# Designing a minibinder against ferrous iron transport protein A

The binder covers a patch of β-strands and neighboring loops on ferrous iron transport protein A from Bacteroidota. This surface mixes aromatic and aliphatic side chains with charged ones, and the 92-residue minibinder meets it with its third and fourth helices.

Target sequence: MSVIPLSSLSMGDKAIIISLDNSTLGLKLMEMGCLPGEAIEINYIAPLGDPISVQIGNYILGLRKSEAEAVKVKKQ

Starting binder: DSKKIKKVLKNARKKVEKAKTPGEIEKILRKGEKKLLKQKAKDGGSMGWQYSMAADLLFNLADYAEKVSDKDFEKYKNMVLKAIDDVSNIVQ

The predicted pose of the binder on its target:
């Protein structure tokens, strides 16, 4: 099973966050709740591909496609 | 809570339903986007990303309007209406 960007997933896909880019954007995403080990599910991808909505635990987080690219996941 | 976001989206939806051109839809969506960003600045906190998600939706749909020909208008209008409904149901 490979580690891939979150941005490559499709609606309804489930994954585990493996890592985030070691950058200011990655730190911001961790503060928003994108933490290694968290289970996520793609709730919604807008018609033009951006924004992307994910379920993390009990709440929903909206990501731009570029932000989702900074998150590495292992698809379930 | 998401009531303010849903209200902005609902009002935009009503106006889009009556729109006759892509340019009218573009204006409606850009006004909705501005309202959401203004409200984000006031509320902040844990709701910030929900405001941003809704505003990004409206921005991207409005940007697309310039690519819409007359023959594709109804398809574009329906895409906008469905996307607004979808995001309204997602925000909490």
């Amino acid at each position: 099973m490979s580690v891939i960007p979150l941005s490559s997933l499709s609606m309804g896909d489930k994954a585990i966050i493996i890592s985030l880019d070691n950058s200011t954007l990655g730190l911001k995403l961790m503060e928003m709740g994108c933490l290694p080990g968290e289970a996520i599910e793609i709730n919604y991808i807008a018609p033009l591909g951006d924004p992307i909505s994910v379920q993390i635990g009990n709440y929903i987080l909206g990501l731009r496609k570029s932000e989702a690219e900074a998150v590495k996941v292992k698809k379930q | 809570d998401s009531k303010k976001i849903k209200k902005v989206l609902k009002n935009a939806r009503k106006k889009v339903e009556k729109a006759k051109t892509p340019g009218e839809i573009e204006k409606i969506l850009r006004k909705g986007e501005k309202k959401l960003l203004k409200q984000k600045a006031k509320d902040g906190g844990s709701m910030g990303w929900q405001y941003s998600m809704a505003a990004d939706l409206l921005f991207n749909l409005a940007d697309y309007a310039e690519k819409v020909s007359d023959k594709d208008f109804e398809k574009y209008k329906n895409m906008v209406l469905k996307a607004i409904d979808d995001v309204s149901n997602i925000v909490q």

All structures and changes in binding described here come from computation, not experiment. Each mutant is compared with the parent sequence, the best design up to that point. Mutations are always in the binder.

## The faces of helices 3 and 4

What happens when D56→S, L57→I and N60→G in helix 3 are combined with F73→I in helix 4?

Predicted affinity falls sharply. In the parent sequence, D56 forms a salt bridge with target R64, L57 rests on target P51, and N60 hydrogen-bonds to the backbone of target D50, while F73 has no consistent partner. The mutant cannot be placed reliably. Losing the charge pair and backbone bond could explain this, but no single mutation can be blamed.

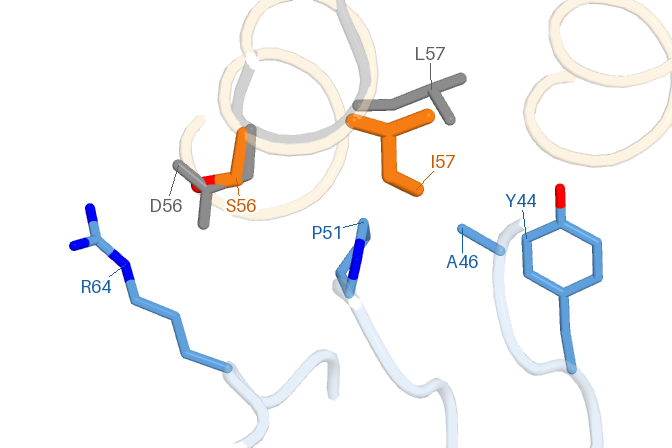
L57→I and D56→S are overlaid on the parent pose near target Y44, P51 and R64, with old side chains gray, new ones orange and target residues blue. These views use one predicted model apiece and draw its polar contacts as dashes; the discussion ignores those that don't recur across predictions.

How does the binder respond to M53→E, L57→F, A83→R and I90→T?

This mutant underperforms badly in silico. Binder M53 lies against target P51, S53 and G62, L57 against P51, A83 against P47, and I90 against Y44 and I60. With charge, bulk and polarity introduced together at these nonpolar positions, no convincing complex emerges, and the individual effects cannot be separated.

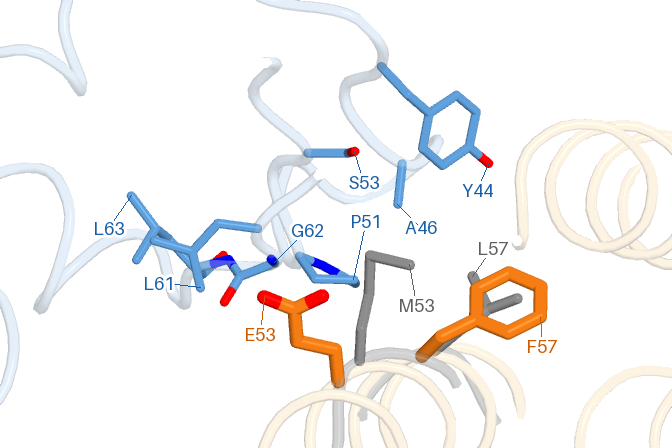
M53→E and L57→F are overlaid on the parent pose beside target P51, S53 and G62.

What does D86→Y do in helix 4?

It is expected to hurt a great deal. The aspartate sits against target Y44, whereas the tyrosine mutant has no dependable binding arrangement. A second ring may be too bulky here, or the lost charge may matter.

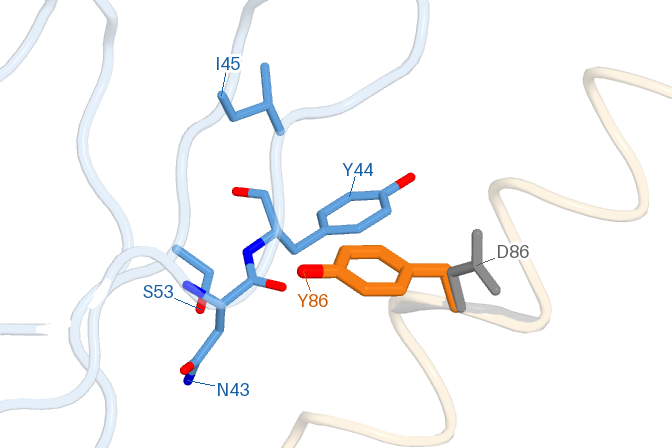
D86→Y is overlaid on the parent pose near target N43 and Y44.

And S46→K, in helix 3?

The modelled interaction gets much stronger, and this mutant becomes the parent sequence. Neither serine nor lysine touches the target consistently, so direct contacts do not explain the gain. Elsewhere, binder M53 trades target G62 for Y44, binder I90 reaches target S53, and binder D56 comes near the similarly charged target D50. Lysine favors helices more than serine does, so it may help by steadying helix 3.

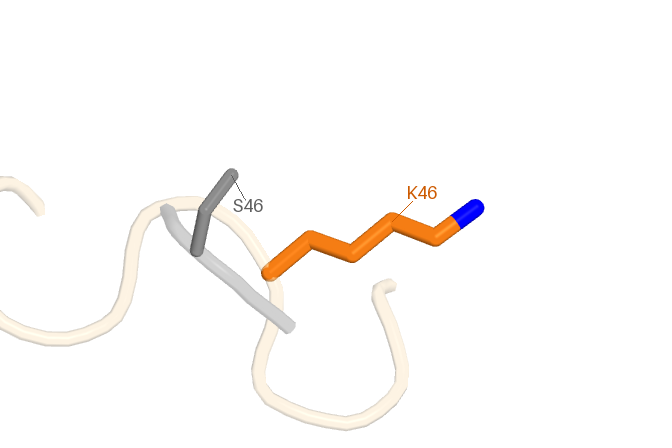
S46→K is shown with the binders superimposed and no target residue close enough to draw.

## Aromatic residues and their neighbors

What follows from Y64→F in helix 3?

Predicted affinity falls steeply. The tyrosine leans on target L48, and the mutant yields no trustworthy complex. Only a hydroxyl has been removed, and no hydrogen bond to the target is seen for it, so the contacts leave this result unexplained.

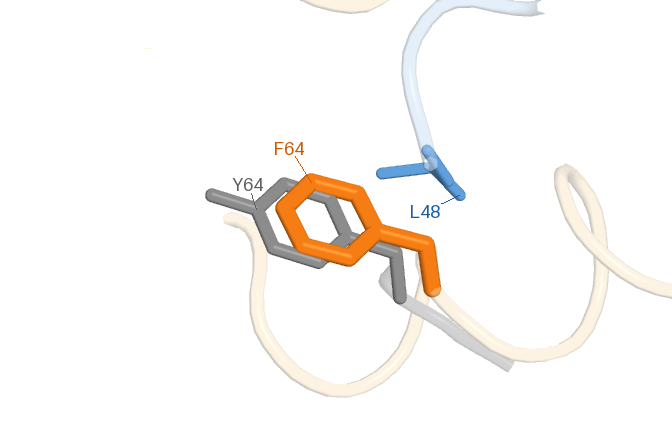
Y64→F is shown beside target L48.

What if Y64→F comes with D56→S, N60→H and D86→V?

The combination is expected to hurt severely. The original residues engage target L48, R64, D50 and Y44, but the mutant settles in a different position. Binder S56 and H60 hydrogen-bond to the backbone of target L20, F64 meets target L27, M30 and E31, and V86 meets target G37. These new contacts apparently cannot make up for leaving the original site.

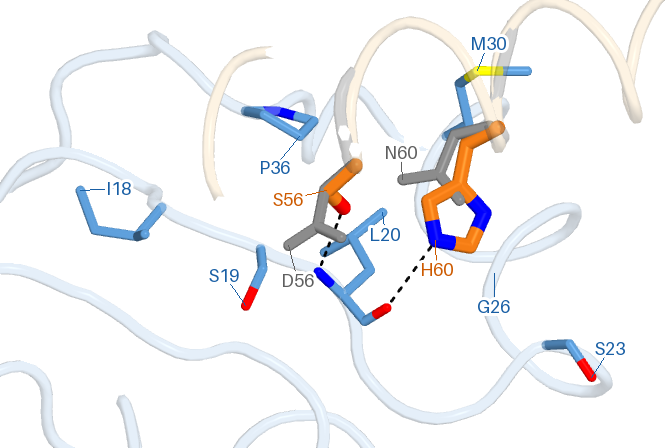
N60→H and D56→S are shown on superimposed binders near target S19, L20, G26 and M30.

How does W49→Y fare in helix 3?

The modelled interaction gets weaker. Tryptophan spans target M32, I60, L61 and G62, while tyrosine keeps only M32 and L61. Binder M53 also shifts from target Y44 back to G62, and binder I90 loses target S53. The smaller ring probably covers this largely nonpolar stretch less well.

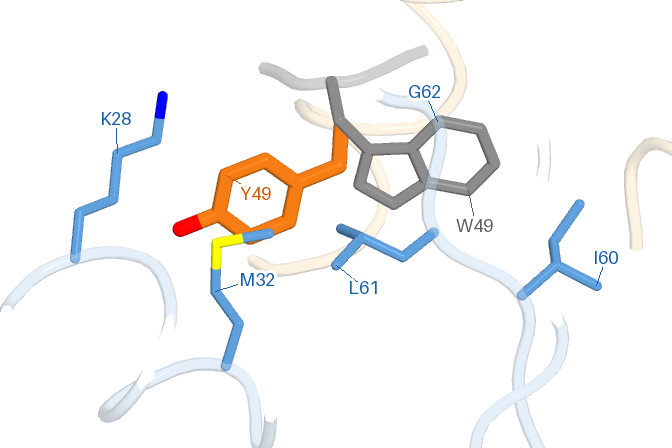
W49→Y is shown with target M32, I60, L61 and G62.

What is the effect of I90→Q in helix 4?

The mutant underperforms by a wide margin in silico. Isoleucine nestles against target Y44 and S53, and with glutamine no reliable placement is found. A flexible, polar amide is probably a poor substitute for a branched hydrocarbon beside the target's aromatic ring.

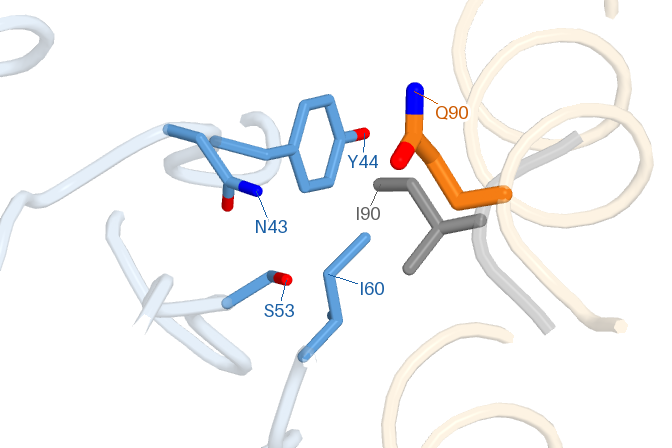
I90→Q is overlaid on the parent pose near target Y44, S53 and I60.

## Charged positions and the surrounding helices

Where does S52→R, in helix 3, lead?

Predicted affinity rises, and the mutation joins K46 in the parent sequence. Serine makes no lasting contact, but arginine reaches target E67 to form a salt bridge and lies along target R64. Binder D56 also no longer sits close to target D50. The new charge pair plausibly outweighs the repulsion between the neighboring arginines.

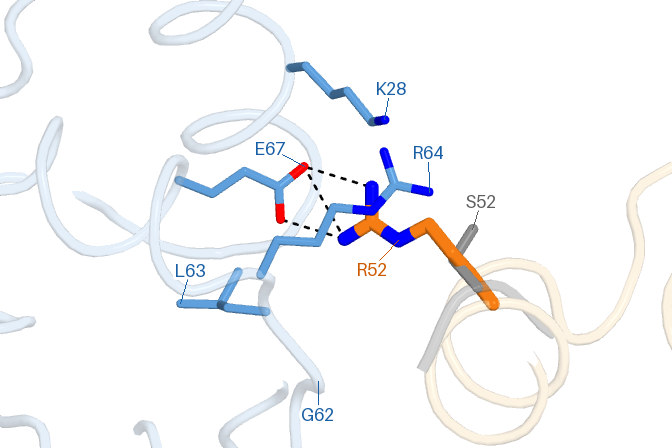
S52→R is shown with target K28, R64 and E67.

What about E66→K, also in helix 3?

Predicted affinity is about the same, and E66 stays. Neither side chain engages the target, which probably explains why even a charge reversal matters so little.

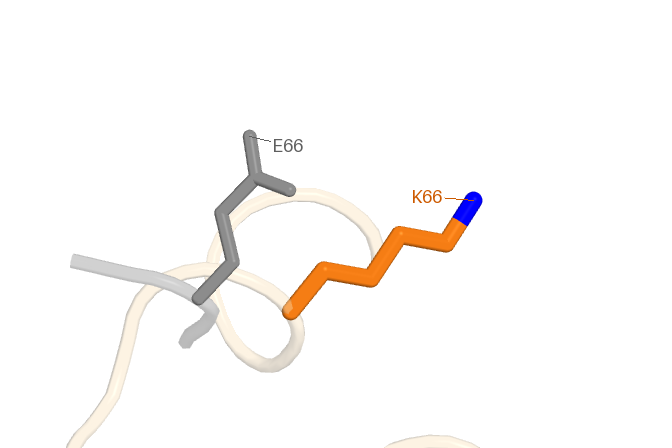
E66→K is shown with no target residue near enough to draw.

How do R52→E, L57→A, M79→N and V87→I act together?

The modelled interaction gets far weaker. Binder R52 pairs with target E67, while L57, M79 and V87 cover target P51, P47 and Y44, respectively. The mutant has no credible bound arrangement. Glutamate could repel target E67, and alanine and asparagine offer less nonpolar surface, but none is tested alone.

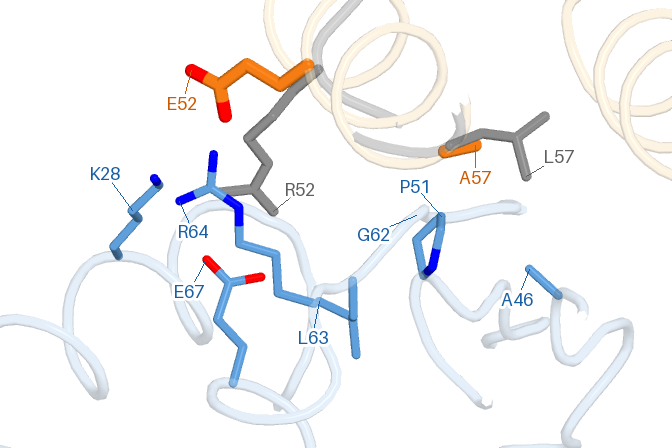
R52→E and L57→A are overlaid on the parent pose near target P51, R64 and E67.

What comes of F73→L in helix 4?

It performs on a par with the parent sequence in silico and is not kept. Neither residue has a regular partner on the target, and the position seems to accept a smaller hydrophobic side chain.

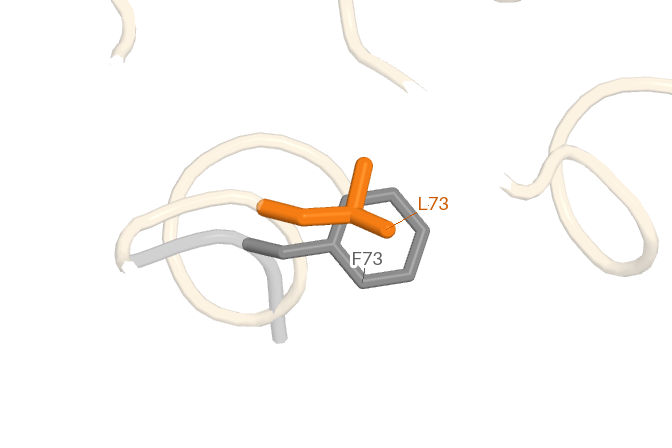
F73→L is shown without any target residue in range.

## The row of contacts along helix 3

What does D56→A change?

It is expected to hurt. Alanine still touches target P51 and R64 but cannot form the salt bridge with R64. Binder R52 loses its contact with that arginine too, and a hydrogen bond gained between binder N60 and target D50 does not compensate. The aspartate may both attract target R64 and make it a more tolerable neighbor for R52.

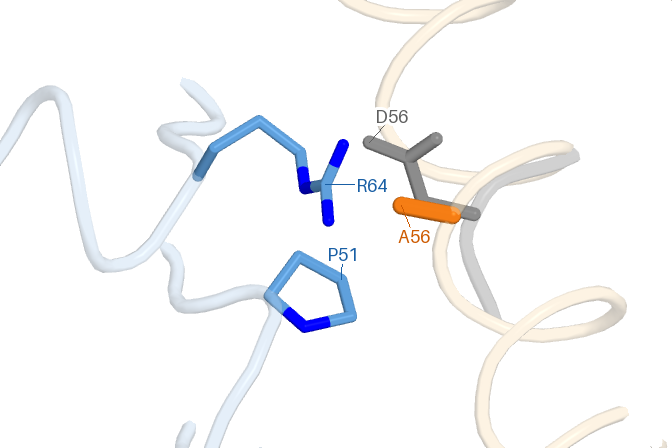
D56→A is shown with target P51 and R64.

How does Y64→F behave in a parent sequence that includes R52?

The modelled interaction is essentially unchanged, and Y64 is retained. Phenylalanine rests on target L48 just as tyrosine does. The same mutation was very costly earlier, so its effect depends on the background or reflects uncertainty in the prediction. Perhaps the R52 salt bridge now helps hold the binder in place.

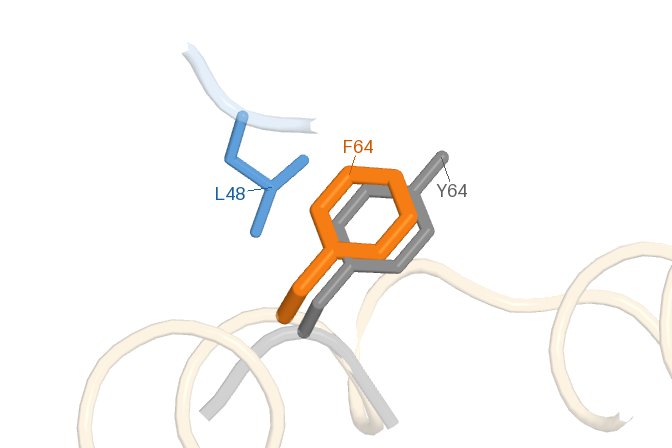
Y64→F is shown next to target L48.

What does M53→E do by itself?

Predicted affinity falls dramatically. Methionine fits among target Y44, P51 and S53, and the glutamate mutant finds no well-defined position. Burying a carboxylate here without a positive partner is probably costly. This mutation may also have contributed to the earlier loss, when it came with others.

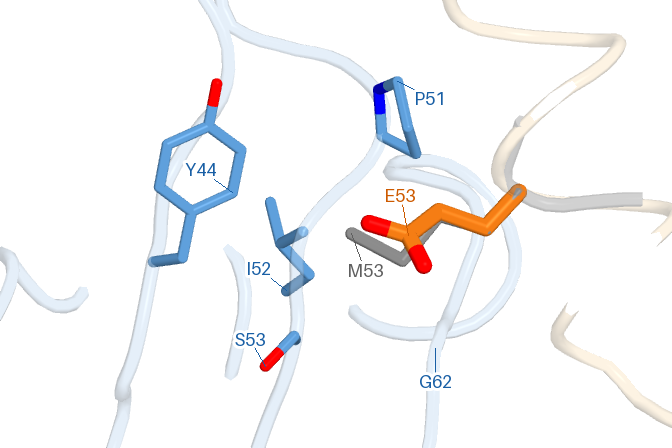
M53→E is overlaid on the parent pose among target Y44, P51, S53 and G62.

## Positions across the helical bundle

What results from G32→A in helix 2, M47→I and F59→K in helix 3, and L81→I in helix 4?

The mutant outperforms the parent sequence in silico, and all four mutations are kept. None of these positions contacts the target consistently, before or after. However, binder K46 now touches target Y59, binder W49 moves toward target K28 and M32 and away from I60 and G62, and binder M53 leaves target Y44. Altered helix stability or packing may reseat the interface, but no one mutation can take the credit.

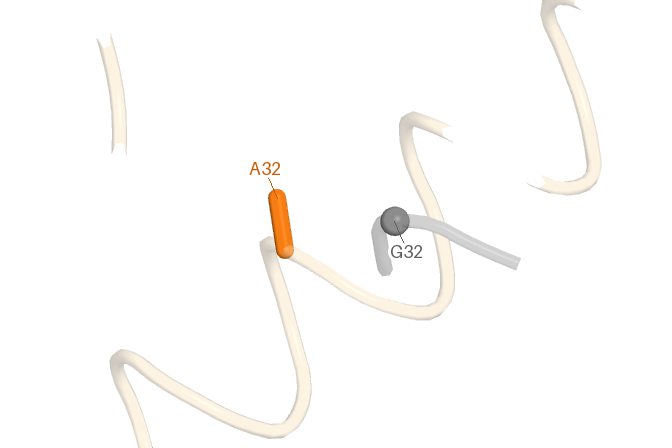
G32→A is shown with no target residue close enough to appear.

## What this target wants from a binder

The best design carries G32→A, S46→K, M47→I, S52→R, F59→K and L81→I. Its modelled complex is confidently placed, and its predicted affinity is far above that of the starting binder.

Best design: DSKKIKKVLKNARKKVEKAKTPGEIEKILRKAEKKLLKQKAKDGGKIGWQYRMAADLLKNLADYAEKVSDKDFEKYKNMVIKAIDDVSNIVQ

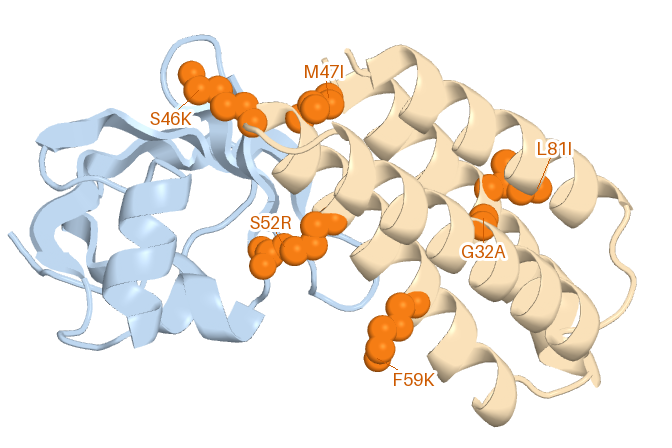
The whole complex shows the target in pale blue and the binder in pale orange, with side chains that differ from the start as orange spheres.

The predictions favor hydrophobic side chains over the target's strands: a large aromatic at binder position 49 against target K28, M32 and L61, methionine at 53 over target P51, S53, I60 and G62, and isoleucine at 90 against target Y44 and I60. Beside these, they favor complementary charges, with binder R52 pairing with target E67 and binder D56 with target R64. Lysine at binder position 46 is strongly favored, though the reason is uncertain.

Around the target's P47–P51 loop, the best design keeps L57, M79 and A83 on the prolines, N60 bonded to the D50 backbone, and a ring at 64 on L48, where tyrosine is the safer choice. Binder D86 and V87 help cover target Y44. Of these positions, only 64 and 86 are tested singly.

The predictions argue against glutamate at binder position 53, glutamine at 90, tyrosine at 86, a smaller ring at 49, and removing the charge at 56. Binder positions 66 and 73 tolerate the single mutations tried, while other positions outside the interface can still improve the predicted fit.